# A nanobody against an actinomycete ester cyclase

The target is an ester cyclase from Actinomycetes, or possibly one domain of it.

Target sequence: MARLVRAGELEVSGEDQAEAATYFDTEKFRFHGADGFESDFAGLTAYFASVREAFDDRAIRRGIVVAEDDHLACQTWIEGTFAREFTQSPVGPLPPNGKRVVFDLINIFRFDDRGRLVEEWVRNDSRSLLRQLGAEGS

The site lies at the start of the chain, on two helical stretches and the loops near them. It mixes charged side chains of both signs with nonpolar and aromatic surface. The binder is a nanobody of 114 residues.

Starting sequence: QVQLVESGGGLVQAEGSLRLSCLVSGDIGSDYILGWYRQAPGKQREFVARIEDDGSTDYADSVRGRFTISKDNSKKTLYLQMGSLQPEDTAVYYCRLFERRSYWGQGTQVTVSS

Predicted starting complex, target first:
Amino acid sequence: MARLVRAGELEVSGEDQAEAATYFDTEKFRFHGADGFESDFAGLTAYFASVREAFDDRAIRRGIVVAEDDHLACQTWIEGTFAREFTQSPVGPLPPNGKRVVFDLINIFRFDDRGRLVEEWVRNDSRSLLRQLGAEGS
Amino acid sequence: QVQLVESGGGLVQAEGSLRLSCLVSGDIGSDYILGWYRQAPGKQREFVARIEDDGSTDYADSVRGRFTISKDNSKKTLYLQMGSLQPEDTAVYYCRLFERRSYWGQGTQVTVSS
Repeated sequence: MARLVRAGELEVSGEDQAEAATYFDTEKFRFHGADGFESDFAGLTAYFASVREAFDDRAIRRGIVVAEDDHLACQTWIEGTFAREFTQSPVGPLPPNGKRVVFDLINIFRFDDRGRLVEEWVRNDSRSLLRQLGAEGS
Repeated sequence: QVQLVESGGGLVQAEGSLRLSCLVSGDIGSDYILGWYRQAPGKQREFVARIEDDGSTDYADSVRGRFTISKDNSKKTLYLQMGSLQPEDTAVYYCRLFERRSYWGQGTQVTVSS
């Protein structure tokens, strides 16, 4: 759990990306995001860079955690103020709206026998997210 | 409250060795990360090494093979054994505990002369 919380903090804050990488098997890692987004470790890193570029005052927190064998599922909230263009939004580049946005997520993580992250699935409420981003009905 | 106190810093010649200690006081859980970080003049603080509650370790590439992190649970002490020291290892070294938030020590100066 602590390694998961630390890895998430580093990806959201952008602090010490060398440390962040040590929590992953960066060669085998696969990410299965919402709305058909699929990536490897480099792609996930690029996605979080786009989030940091678009949002100020970022924070991440976890809620309910359930674990079985090499899998862990949890509630996650990633928050930020939408202050600059979000190039990797669910619908492509979006202009900022100055509002506080909450990515309300359910994650499933898989770890290898050394405790490194090797696979992640994320689901969210895309309608709620797009509304917060100002993409609904425009 | 958790408190962290570093010691063992000092001046050492290149290729020399030094052992840093970090005393952890207060109550800590069973799901944590203890780590060493360093900050050289004019640079950002960088990761050096970590050890987890289960004994798992990892290192920055720049120190791998030269530095060894360890802990003594009975003494509540974190260690960093630094070998083959080079001038570029000169920095203030900090220990850190992470559970749900970070707790930092005050730092200890390590100076490596050529």

All structures and outcomes described here come from computation, and none has been measured. Residues are numbered sequentially along each chain, with no antibody numbering scheme. Each mutant is built on the best design so far, called the template, and compared with it.

In the starting model, binder CDR1 residues D31 and I33 rest on the target's first few residues. CDR2 reaches target R3, T22 and Y23, while CDR3 lies against target V5, R6 and E9. The framework also takes part, with binder Y37 and F47 touching target E19.

## The loops around the target's first helix

Carrying Y32K, the binder is predicted to interact with the target more weakly than the template does. Binder Y32, in CDR1, only grazes target A2, yet with lysine there the model cannot place the binder with confidence. So marginal a contact does not explain the loss. The ring may support the loop that holds D31 and I33, or an added positive charge may be unwelcome near the target's arginines. The starting design remains the template.

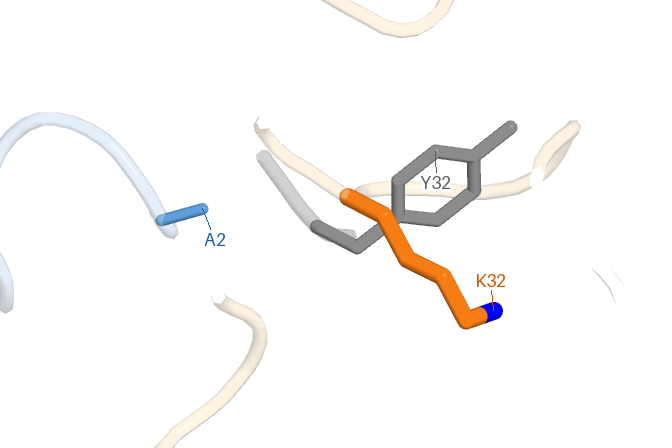
Y32K near target A2, with the old side chain in gray, the new one in orange and target residues in blue. These views use one predicted model apiece and draw its polar contacts as dashes; some don't hold up in repeat predictions, and the text doesn't count them.

The Y32K/F98W double mutation compromises predicted affinity for the target. In the template, CDR3 residue F98 lies against target V5, R6 and E9, whose side chains all offer nonpolar carbon to a ring. The mutant has no reliable binding pose. Since Y32K is unfavorable alone, we learn only that the larger ring does not rescue it, and neither mutation is kept.

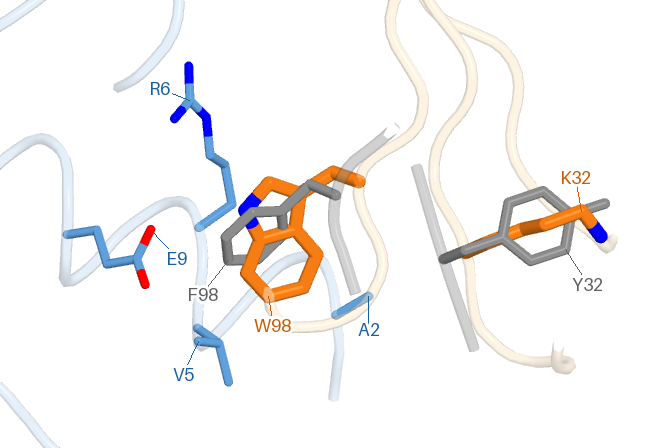
Y32K/F98W with target A2, V5, R6 and E9.

## CDR2 and the edges of the interface

It seems from the prediction that R50H, placed in the template, is highly favorable to binding. Binder R50, in CDR2, hydrogen-bonds to the side chain and backbone of target T22 and leans on Y23. Histidine gives up the backbone bond but still bonds to T22 and packs against Y23. Salt bridges also appear elsewhere, between binder D58 and target R116 and between binder R96 and target E19.

A compact, mostly neutral ring plausibly suits this spot better than a long cation, given that target R3 and binder R96 are nearby. Some of the gain may thus come from letting other residues settle into place. This mutant becomes the template.

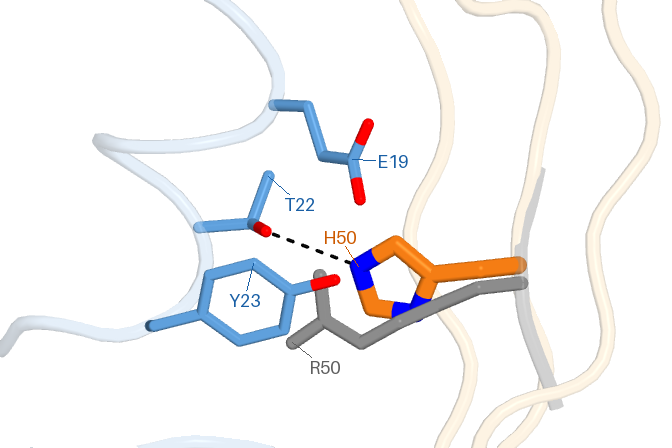
R50H with target E19, T22 and Y23.

The D31Y change is predicted to hurt binding. Binder D31 packs against target M1 and A2 and hydrogen-bonds to their backbone, whereas tyrosine just brushes A2. A short carboxylate is a good partner for the exposed backbone NH groups at the start of a helix, and a bulky ring probably cannot take up that geometry. D31 stays.

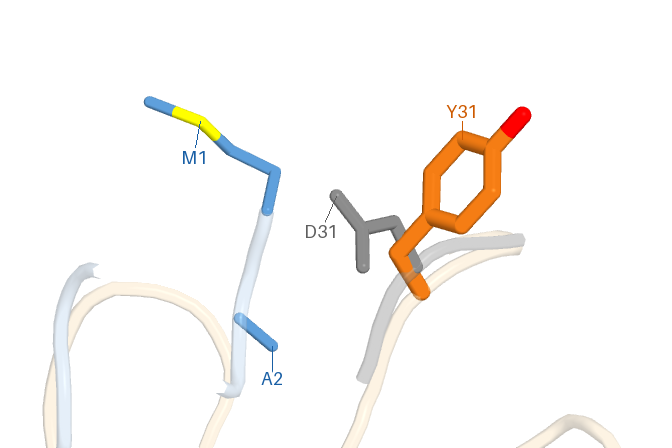
D31Y beside target M1 and A2.

The next mutant is D31I/D54E/F98E, and the computed verdict is that it strongly destabilizes binding. In the template, D31 holds the target's N-terminal backbone, CDR2 residue D54 forms a salt bridge with target R3, and F98 covers target A2, V5, R6 and E9. The mutant cannot be placed reliably.

Isoleucine has no side-chain group for hydrogen bonding, glutamate at 54 lengthens the reach of the charge, and glutamate at 98 replaces a ring with an acid near target E9. Any of these could contribute, and this mutant cannot separate them. All are discarded.

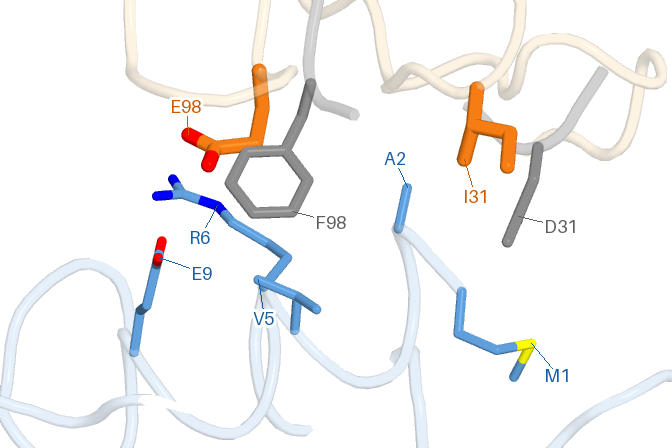
F98E and D31I from the triple mutant, with target M1, A2, V5, R6 and E9.

With S102Q, the binder forms a modelled interaction weaker than the template's. This CDR3 position makes only glancing contact with target R6, whether it holds serine or glutamine. The visible difference lies elsewhere, as binder D58 and R96 lose their salt bridges to target R116 and E19. A small shift of the whole binder could account for that, although the local contacts do not show why it would occur. Serine is retained.

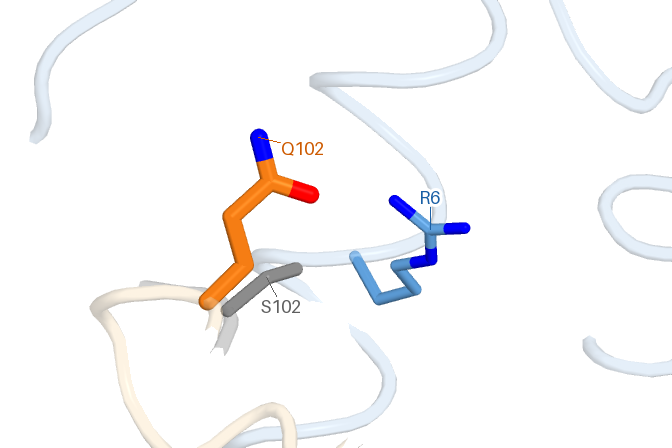
S102Q near target R6.

The E52D/S56F double mutation greatly boosts predicted affinity. Both positions lie in CDR2. Binder E52 packs against target R3 and forms a salt bridge with it, and the shorter aspartate keeps the bridge without the packing. Binder S56 scarcely reaches R3, whereas phenylalanine rests on R114 in a target loop.

An aromatic face is a natural partner for arginine, so this new contact is a plausible source of the gain, but neither mutation is tested alone. The improvement comes even though binder D54 and D58 lose their salt bridges to target R3 and R116, so those pairs appear dispensable here. Both mutations enter the template.

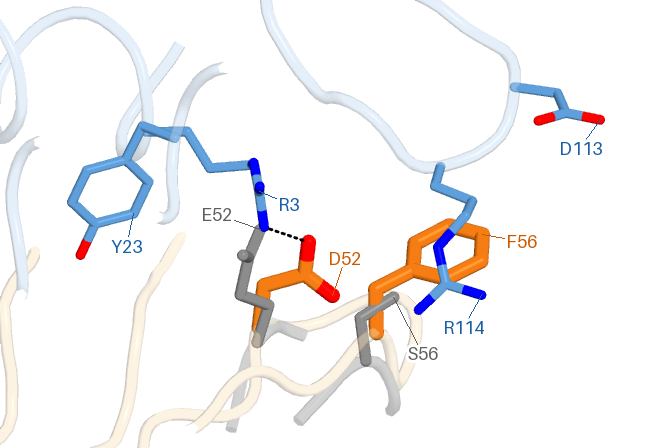
E52D/S56F with target R3, Y23, D113 and R114.

## The center of the interface and its neighbors

Placed in this template, I33N/R96A appears highly unfavorable to predicted binding. Binder I33 nestles among target A2, R3, R6 and Y23. Binder R96, in CDR3, pairs with target E19, despite lying close to the like charge of target R6. The mutant makes the first position polar and strips the second of its reach and charge, and no dependable pose remains. Either loss could be responsible, and the template is unchanged.

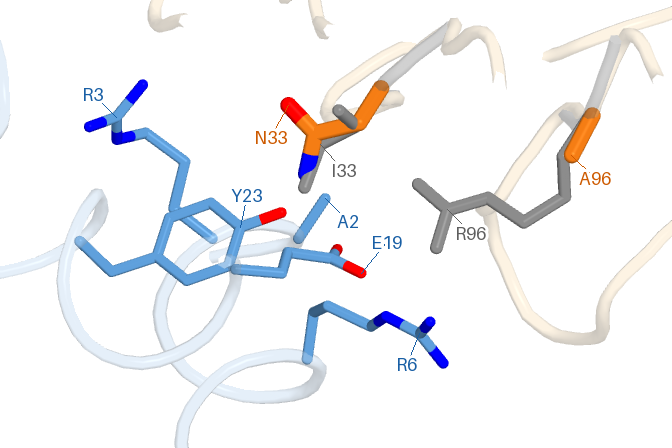
I33N/R96A, superposed on the template's pose, with target A2, R3, R6, E19 and Y23.

The I33D change severely hurts binding in the model. An acid might look attractive between target R3 and R6, but the mutant yields no trustworthy pose. Isoleucine probably packs on the nonpolar stems of those arginines, together with target A2 and the ring of Y23. Aspartate would lose that fit and shed water in a largely nonpolar spot. A charged neighbor does not always call for the opposite charge, and I33 is kept.

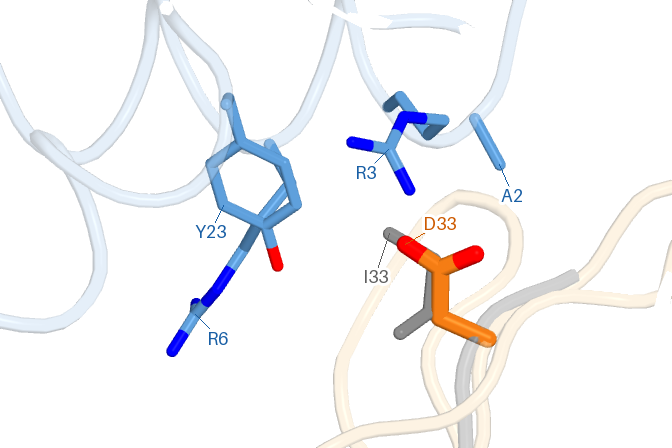
I33D, superposed on the template's pose, with target A2, R3, R6 and Y23.

For E99L, the prediction is a large destabilization of binding. Binder E99, in CDR3, makes only faint contact with target A2, and leucine has no persistent contact with the target. The contacts do not account for a loss of this size. Glutamate may help shape the loop next to F98, or its charge may complement the target's arginines from a distance. The mutation is dropped.

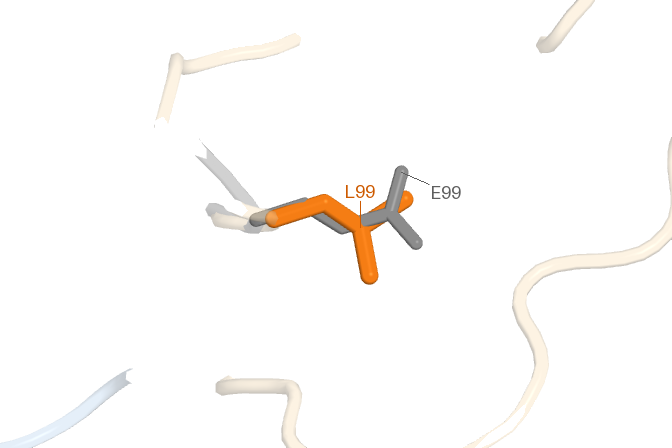
E99L, with no target residue close enough to be drawn.

Carrying H50E, the binder is expected to interact with the target far more weakly than the template does. Binder H50 hydrogen-bonds to target T22 and packs against Y23, while the glutamate mutant has no well-defined pose. Glutamate can accept a hydrogen bond, but it has no ring to lay against Y23 and brings negative charge near target E19. Histidine has now outperformed both a positive and a negative side chain, which suggests a preference for an uncharged ring. It stays in the template.

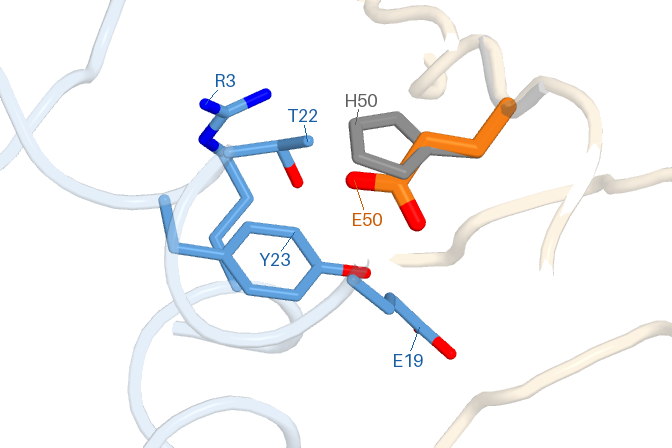
H50E, superposed on the template's pose, with target R3, E19, T22 and Y23.

The F98L mutation sharply reduces computed affinity. Binder F98 spans target V5, R6 and E9, but leucine reaches only R6. The disturbance also spreads, with binder I33 losing its packing on target R6 and binder R96 losing its salt bridge to target E19. Hydrophobicity alone is evidently not enough. The broad, flat ring probably both covers the helix and helps seat the binder, and it is retained.

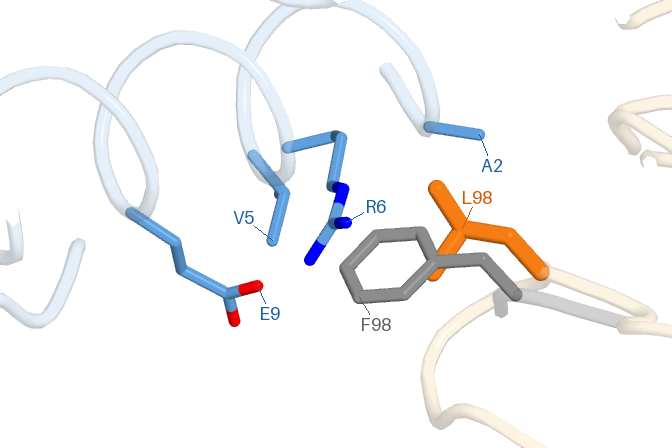
F98L with target A2, V5, R6 and E9.

R96L, introduced alone, seems highly unfavorable to modelled binding. Leucine removes the like charge beside target R6, but it also removes the means of pairing with target E19, and the model finds no convincing pose. The likely lesson is that what arginine supplies here outweighs the repulsion it suffers. R96 remains.

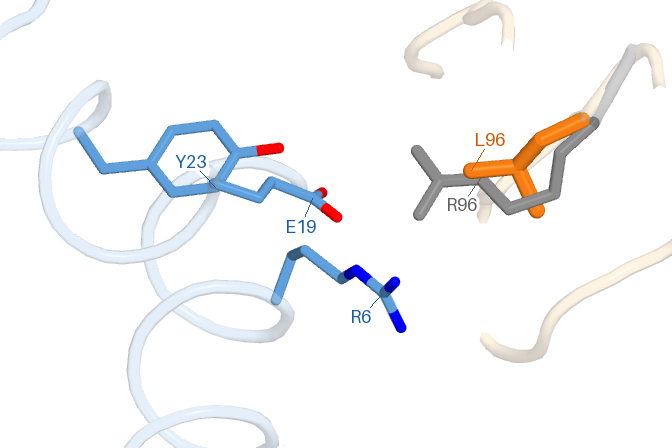
R96L, superposed on the template's pose, with target R6, E19 and Y23.

The I33T/R96K change is predicted to hurt binding badly. Threonine is branched like isoleucine but smaller and more polar, and it only skims target A2 and R3, with the packing on R6 and Y23 gone. Lysine at 96 keeps the positive charge near target R6 without forming the salt bridge to E19. Both substitutions preserve a feature of the original residue and still lose its useful contacts. Their separate costs are unknown, and neither is carried forward.

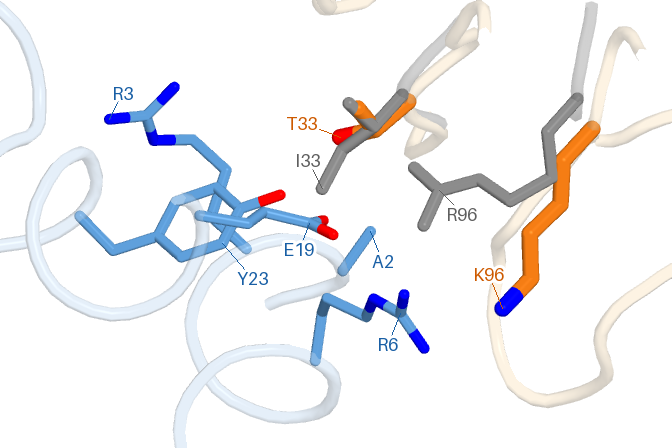
I33T/R96K with target A2, R3, R6, E19 and Y23.

## Around target T22 and Y23

The mutant G29L/H50W/R100G is computed to stabilize binding. Tryptophan at binder position 50 preserves the hydrogen bond to target T22 and extends the packing from Y23 to T22 and R3. Position 29, in CDR1, has no lasting target contact as either glycine or leucine. In CDR3, R100 grazes target E9, and glycine grazes V5 and E9. Framework residue Y37 also gains a hydrogen bond to target R6.

H50W makes the most visible difference and fits the apparent preference for a ring that can hydrogen-bond. However, the other mutations could act through loop shape or overall charge, so the credit belongs to the set. All three pass into the template.

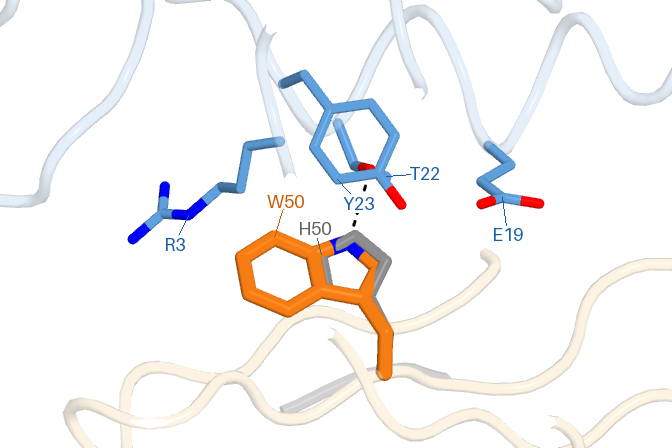
H50W from the triple mutant, with target R3, E19, T22 and Y23.

With T57D, the binder's predicted interaction roughly matches the template's. Binder T57, in CDR2, is at the very limit of contact with target R114, and aspartate makes no consistent contact with the target. The acid finds no partner and appears to disturb little, so the template keeps threonine.

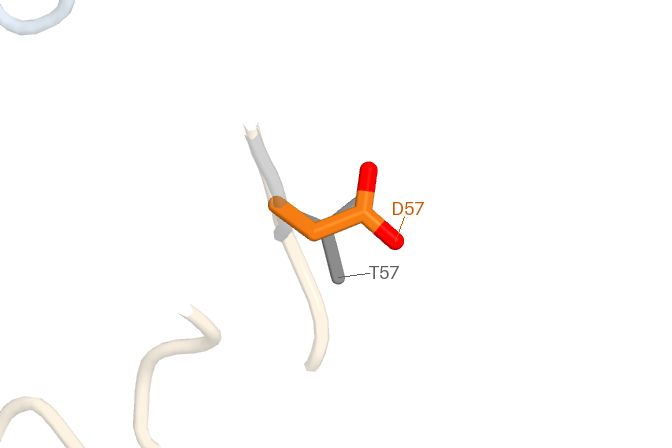
T57D, with no target residue close enough to be drawn.

## The assembled interface

The best design overall carries G29L/R50W/E52D/S56F/R100G relative to the start, with position 50 having passed through histidine. It is predicted to bind far better than the starting nanobody, and its interface is modelled with confidence.

Final sequence: QVQLVESGGGLVQAEGSLRLSCLVSGDILSDYILGWYRQAPGKQREFVAWIDDDGFTDYADSVRGRFTISKDNSKKTLYLQMGSLQPEDTAVYYCRLFEGRSYWGQGTQVTVSS

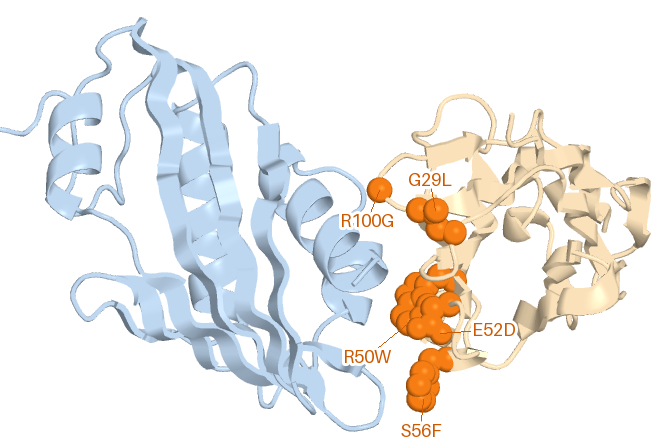
The whole final complex, with the target in pale blue, the binder in pale orange and the side chains that differ from the start as orange spheres.

## What this target asks of a binder

The predictions favor a center built on nonpolar and aromatic packing. Binder position 33 suits a branched hydrophobic residue, isoleucine, set among target A2, R3, R6 and Y23. Position 98 suits phenylalanine, spread across target A2, V5, R6 and E9. Position 50 favors a ring that can pack on target Y23 and hydrogen-bond to T22, as histidine and tryptophan do.

Around that center, the models favor precisely placed polar groups: binder D31 at the backbone of target M1 and A2, and binder R96 paired with target E19. Binder D52 against target R3 and F56 against target R114 are favored as a pair. The framework completes the surface, with Y37 bonding to target R6 and E19 and F47 resting on target E19 and T22.

The predictions argue against an acid at 33, a charged side chain at 50, and leucine in place of F98 or R96. They also warn against treating lightly contacting residues as free to change, since the substitutions tried at binder Y32, E99 and S102 all weaken modelled binding. Although the site is rich in arginine, the favored designs meet it with rings and nonpolar side chains as well as acids.